# Designing a minibinder against a tRNA-binding domain

The surface covered by the binder was built from strands bearing hydrophobic side chains and accessible backbone groups, together with glycine-containing loops, a lysine- and arginine-rich stretch and a short acidic helix. It belongs to the tRNA-binding domain of the phenylalanine--tRNA ligase beta subunit from Chlorobium luteolum.

Target sequence: PLPDLRVVVGRVQSVALHPDADRLRICMVDTGLEEPLQIVCGAPNVAEGMLVPVATEGSRLTMQDGTSFVIKPSKIRGQRSFGMICAADELGLSADHSGVMELDSSYAVGEPFA

Starting minibinder, 81 residues: MNLKNLVKYLDLDKETSKELLKRYKKILKKASKKLIKELEKQFEKVKKRSDKDKGPRGAYLIQVAQQMLDNIMEKYEKLIQ

Predicted structure:
Amino acid sequence: PLPDLRVVVGRVQSVALHPDADRLRICMVDTGLEEPLQIVCGAPNVAEGMLVPVATEGSRLTMQDGTSFVIKPSKIRGQRSFGMICAADELGLSADHSGVMELDSSYAVGEPFA
Amino acid sequence: MNLKNLVKYLDLDKETSKELLKRYKKILKKASKKLIKELEKQFEKVKKRSDKDKGPRGAYLIQVAQQMLDNIMEKYEKLIQ
Repeated sequence: PLPDLRVVVGRVQSVALHPDADRLRICMVDTGLEEPLQIVCGAPNVAEGMLVPVATEGSRLTMQDGTSFVIKPSKIRGQRSFGMICAADELGLSADHSGVMELDSSYAVGEPFA
Repeated sequence: MNLKNLVKYLDLDKETSKELLKRYKKILKKASKKLIKELEKQFEKVKKRSDKDKGPRGAYLIQVAQQMLDNIMEKYEKLIQ
């Protein structure tokens, strides 16, 4: 199904090592869809169980510096990625780019993040 | 900055680099000098973004750079049609 073209709340279901890149992880992320999304992530803090903002295919991100782009499926070091787990600066919320945003339990998987 | 230098700077994998450079070659054949200068400014924005993240996040930001580059290439491919 074609997802909502906005940033949504996801839960990281699993984190595996990327076979070809030491600092990358292959994450399976539940975004409220029938199947979880595979997302390649290099953030130092990503972990199983985490609630995170997920920019899914078609999402337009406007970063803190004003740069804007639309999320598309990609291949990162040979592994497919179907979205992006976001840091605060990638969502235009602050200058913080130290890791992905961790959301507290008040957020529900699949809800729009904004 | 031209794309050849940017892909080296970002250390993109070989397959990704080849595909981007193939797309770039098509743009260079049809685009005006003015359009190419605009494109090169967009490449500078990608580099500037990647420079902000040279610390512990290094590999994390290759994903952002690749998304930005794909979007830039798509835009300029449409402009030369």

Binder helix 4 lay across target F69, I71, I76 and M84, and the preceding loop reached target G42, E90 and H97. All structures and binding changes described here were predicted by a computational model rather than observed.

## 1. Mutant P56E/L61S

P56E/L61S left computed binding about the same, and the starting design remained the current lead. Binder loop residue P56 had only grazed target R23, while E56 found no lasting partner. Neither did leucine or serine at position 61 in helix 4, so there was apparently little to lose.

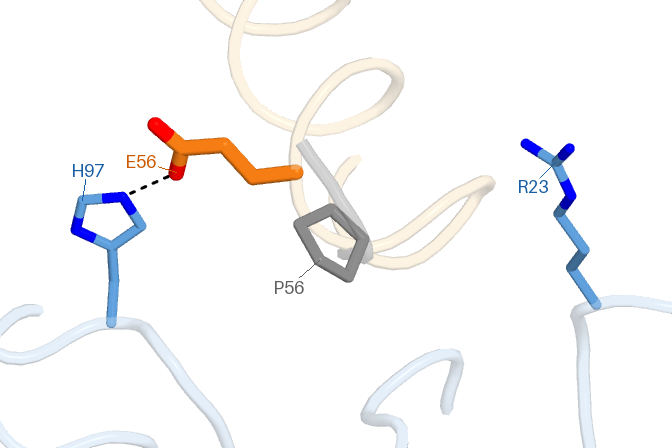
P56E near target R23 and H97, with the old side chain gray, the new one orange and target residues blue. Only one of the repeated predictions is pictured each time, with dashes for its possible hydrogen bonds; some don't hold up in repeat predictions, and the text doesn't count them.

## 2. Mutant I62A/D70W

The helix 4 edits I62A/D70W ranked lower and were dropped. Binder I62 had brushed target I76 and R77, and D70 had formed a salt bridge with target K72. The mutant could not be placed reliably, so a penalty from bulky tryptophan beside that lysine is only a possibility.

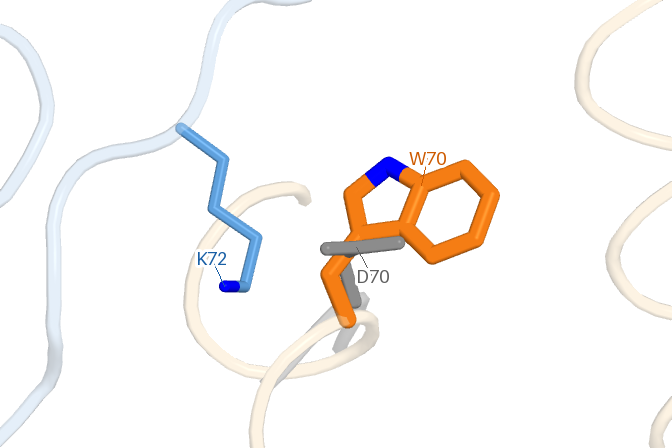
D70W beside target K72.

## 3. Mutant E15F/A59D/Y60R

E15F/A59D/Y60R had a roughly neutral predicted effect and was not kept. In binder helix 2, F15 lost the salt bridge to target K75. In the loop, D59 retained contact with target L24, while R60 traded tyrosine's hydrogen bonds to target I85 and E90 for a salt bridge with E90. Gains and losses may have cancelled.

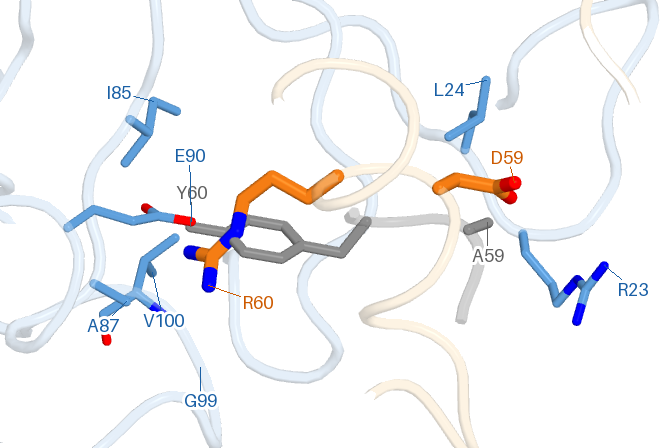
Y60R and A59D among target R23, L24, I85, A87 and E90.

## 4. Mutant R57I/Q67N

Computed binding went down with R57I/Q67N, leaving the current lead in place. Binder loop residue R57 had paired with target E90 and hydrogen-bonded to the H97 backbone, which an isoleucine side chain cannot do. Binder Q67 had rested against target F69 and I71. Without a dependable structure, neither edit could be singled out.

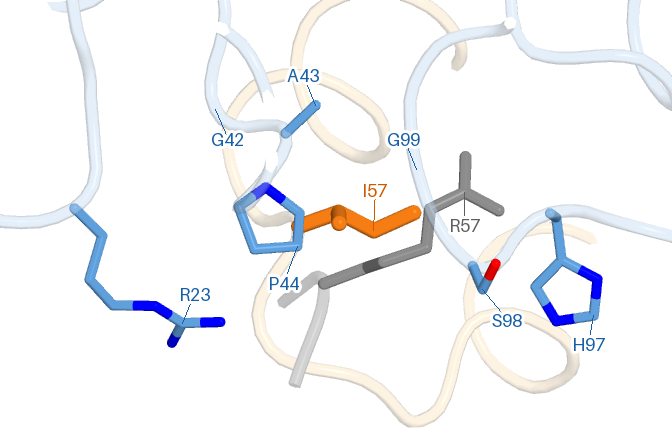
R57I near target R23, H97, S98 and G99.

## 5. Mutant A59W/M68E

The calculation disfavored A59W/M68E, which was discarded. Binder A59 had touched target R23 and L24, and M68 had covered target T67 and F69. A charge beside F69 or an oversized loop residue could have been responsible, but the mutant's placement was uncertain.

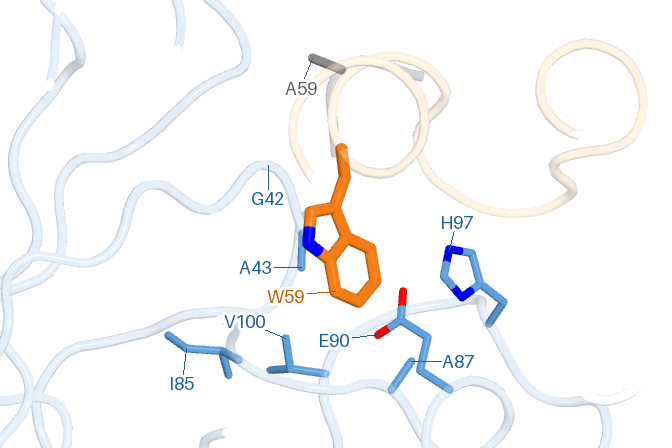
A59W amid target G42, A43, A87, H97 and V100.

## 6. Mutant N71T/E74D

Predicted affinity was higher for N71T/E74D, which became the current lead. In helix 4, T71 preserved contact with target F69 and a hydrogen bond to the V70 backbone, and D74 preserved the salt bridge to target K72. Elsewhere, binder D13 gained a hydrogen bond to the target G78 backbone. These modest differences did not clearly explain the gain.

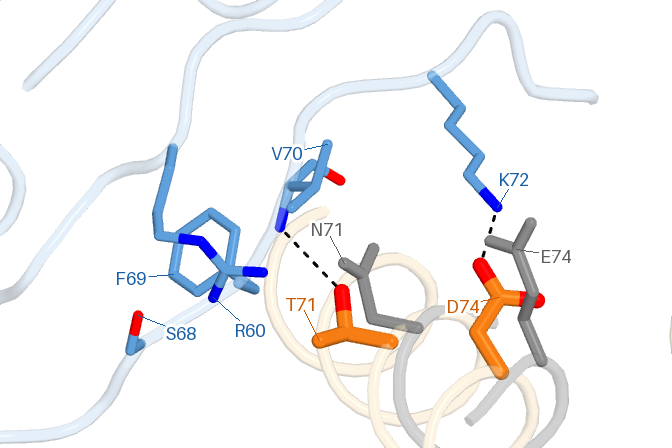
N71T and E74D alongside target F69, V70 and K72.

## 7. Mutant R49H/Q66F/Q67I

R49H/Q66F/Q67I ranked far below the current lead. In binder helix 3, R49 had formed salt bridges with target D65 and D89, while binder Q66 and Q67 had hydrogen-bonded to the backbone of target K75 and K72, respectively. No trustworthy arrangement emerged, but mostly neutral histidine and hydrophobic side chains would be poor substitutes in these polar roles.

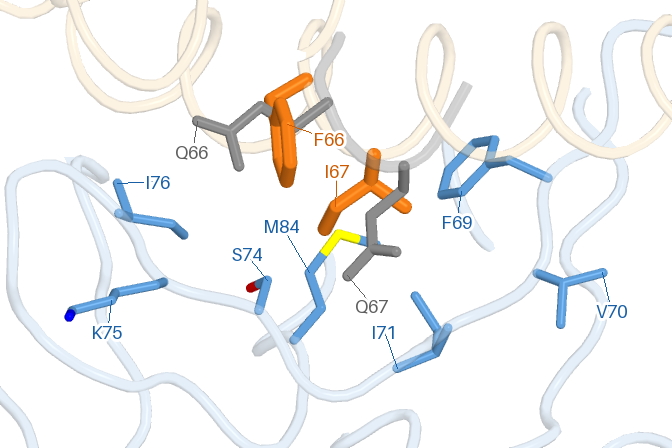
Q67I and Q66F near target F69, I71, K75 and I76.

## 8. Mutant D13E/T71K

The predicted effect of D13E/T71K was strongly negative, and neither edit was kept. Binder D13, in a loop, and T71 had bonded to the backbone of target G78 and V70, respectively. Longer side chains might have disturbed that spacing, and lysine might have repelled target K72, although the complex was too uncertain to tell.

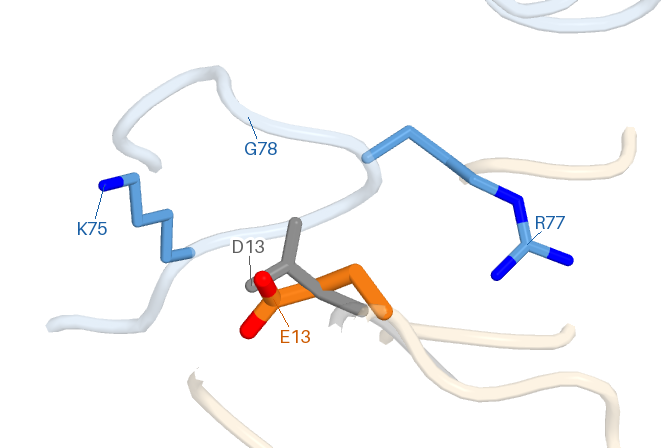
D13E near target K75, R77 and G78, with the mutant overlaid on the earlier design's pose.

## 9. Mutant A59F/Y60N

With the loop edits A59F/Y60N, computed binding went up, and both were carried forward. Where alanine had skimmed target R23 and L24, F59 nestled among target G42, A43, P44, A87, H97, G99 and V100. Binder N60 hydrogen-bonded to target E90 and the I85 backbone. Y60 had previously covered target G42, A43 and H97, so the edits plausibly cooperated, one vacating space for the other's ring.

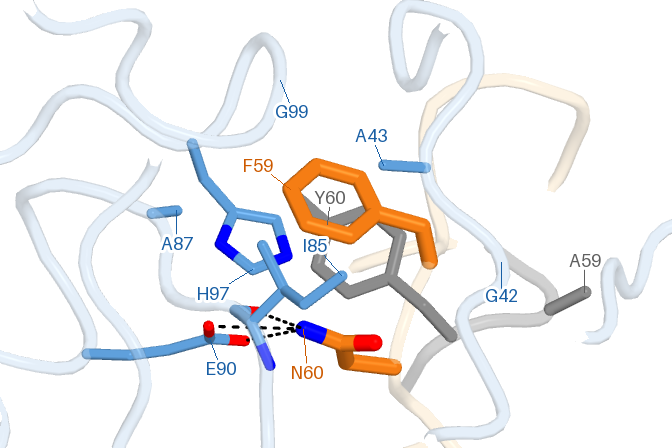
Y60N and A59F among target G42, A43, I85, E90 and H97.

## 10. Mutant D53N/I62F

D53N/I62F ranked level with the current lead and was not adopted. In helix 3, position 53 stayed at the fringe of target H97. Binder F62 leaned more fully on target I76 and R77 than isoleucine had, yet the added contact brought no evident benefit.

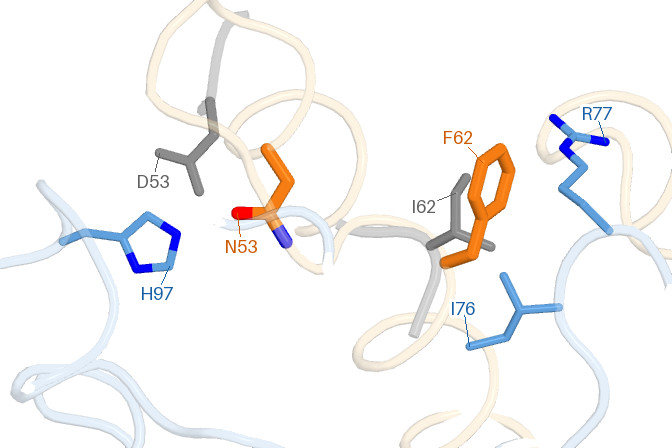
I62F and D53N with target I76, R77 and H97.

## 11. Mutant Q63N/D74N

Predicted affinity was lower for Q63N/D74N, so it was set aside. The shorter binder N63 touched target I76 and M84 but lost glutamine's hydrogen bonds to S81 and the G83 backbone. Neutral N74 gave up the salt bridge to target K72. Either loss could have mattered.

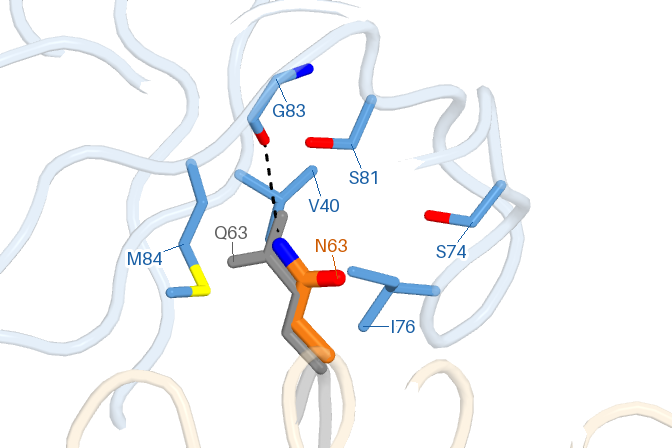
Q63N near target I76, S81, G83 and M84.

## 12. Mutant V64I/Q67N/D70N

V64I/Q67N/D70N was favored by the calculation and became the current lead. The larger binder I64 kept target F69 and M84 and also reached M63 and E90. Binder N67 retained the hydrogen bond to the target K72 backbone and added contact with V70, while N70 stayed against K72 without a salt bridge. Fuller packing may have outweighed that loss. Q67N had also appeared in mutant 4, a warning against judging an edit from one combination.

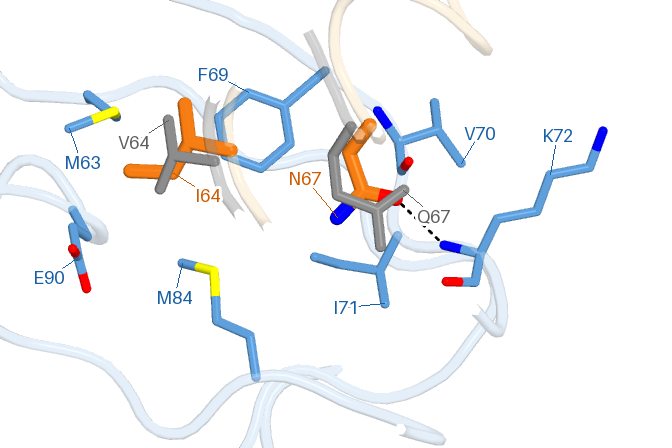
Q67N and V64I against target M63, F69, V70, K72 and M84.

## 13. Mutant D13E/N67Q

D13E/N67Q had a negative predicted effect and was dropped. Binder E13 held the target G78 backbone but let go of R77. Restoring Q67 removed contact with target V70, and binder Q63 lost its hydrogen bond to target S81. The longer side chains may have fitted less well together.

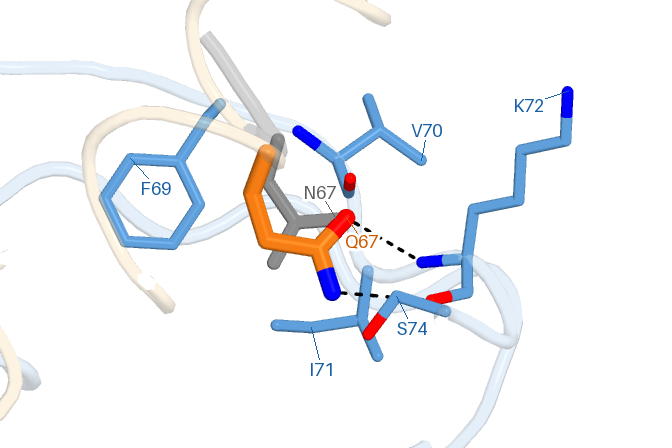
N67Q beside target F69, V70, I71 and K72.

## 14. Mutant D13E/I62W

Computed binding hardly moved with D13E/I62W, and the current lead stood. This time binder E13 kept the backbone hydrogen bonds to target R77 and G78, and W62 added target L24 to its neighbors. Glutamate thus seemed tolerable, casting suspicion on its earlier companions, T71K and N67Q, without isolating either.

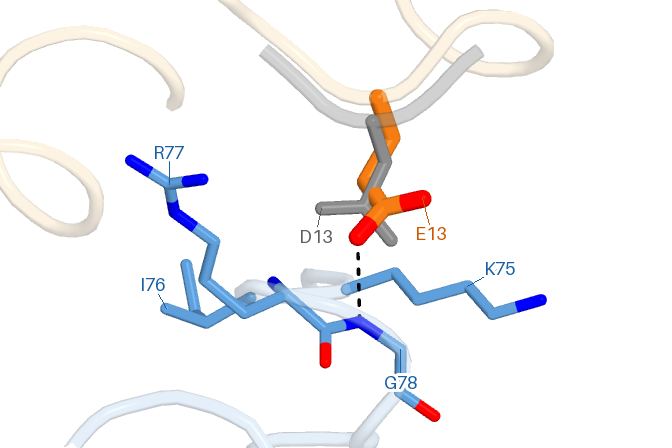
D13E beside target K75, I76, R77 and G78.

## 15. Mutant I62L/Q63F

I62L/Q63F ranked higher and took over as the current lead. Binder L62 lay against target I76 and R77, as isoleucine had. F63 surrendered glutamine's hydrogen bonds but spread across target I71, S74, I76, S81, G83 and M84. Covering this partly hydrophobic patch probably repaid the loss in a way the small N63 could not. Binder D13 also gained a salt bridge to target R77, and N67 a hydrogen bond to target S74.

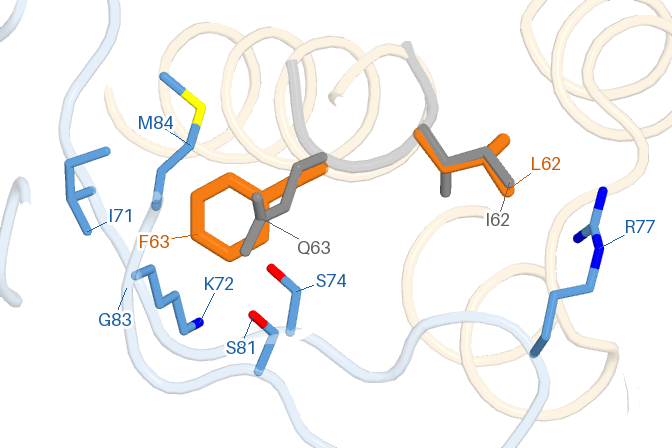
Q63F and I62L among target I71, S74, R77, S81 and M84.

## 16. Mutant E15D/N60T

Predicted affinity was much lower with E15D/N60T, which was discarded. Binder D15 maintained the salt bridge to target K75. T60, however, bonded to the target G42 backbone, abandoning asparagine's contacts with M84, I85 and E90. Neighboring binder R57 and F59 lost backbone hydrogen bonds too, suggesting that a rearranged loop was the main cost.

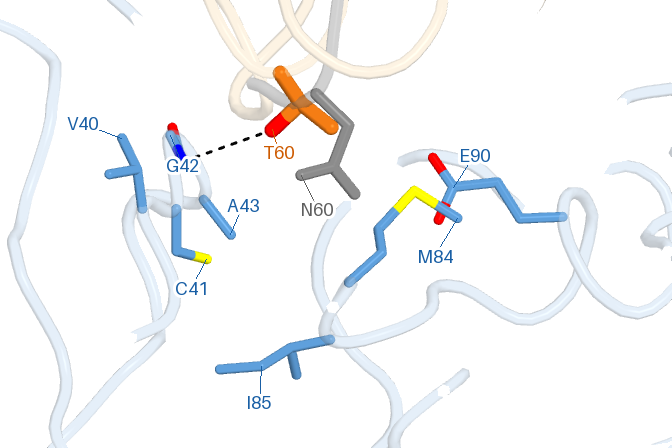
N60T near target G42, M84, I85 and E90.

## What this target wants from a binder

The best design was mutant 15, which carried A59F/Y60N/I62L/Q63F/V64I/Q67N/D70N/N71T/E74D and ranked far above the start in predicted binding.

Final sequence: MNLKNLVKYLDLDKETSKELLKRYKKILKKASKKLIKELEKQFEKVKKRSDKDKGPRGFNLLFIAQNMLNTIMDKYEKLIQ

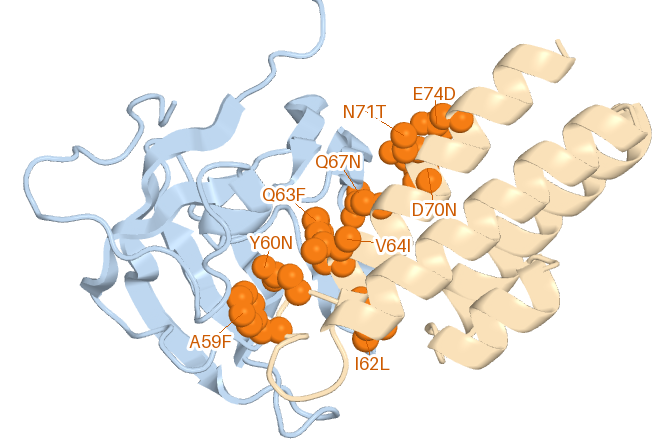
The final complex, with the target pale blue, the binder pale orange and side chains that differ from the start as orange spheres.

The predictions favored a hydrophobic center: phenylalanine at binder position 59 between the target's G42 and H97 loops, phenylalanine at 63 by target I76 and M84, and isoleucine at 64 and methionine at 68 against target F69. Around it, they favored polar side chains that reach the target backbone, namely binder N60, Q66, N67 and T71. At the rim, acidic binder residues 11, 13 and 15 met target R77 and K75, while basic 49 and 52 met target D65. Position 62 accepted several large hydrophobic residues.

Because edits always came in groups, individual preferences remain inferences. With that caution, the predictions argued against threonine at binder position 60, glutamate at 68, lysine at 71, and removing polar contacts without supplying better packing in return.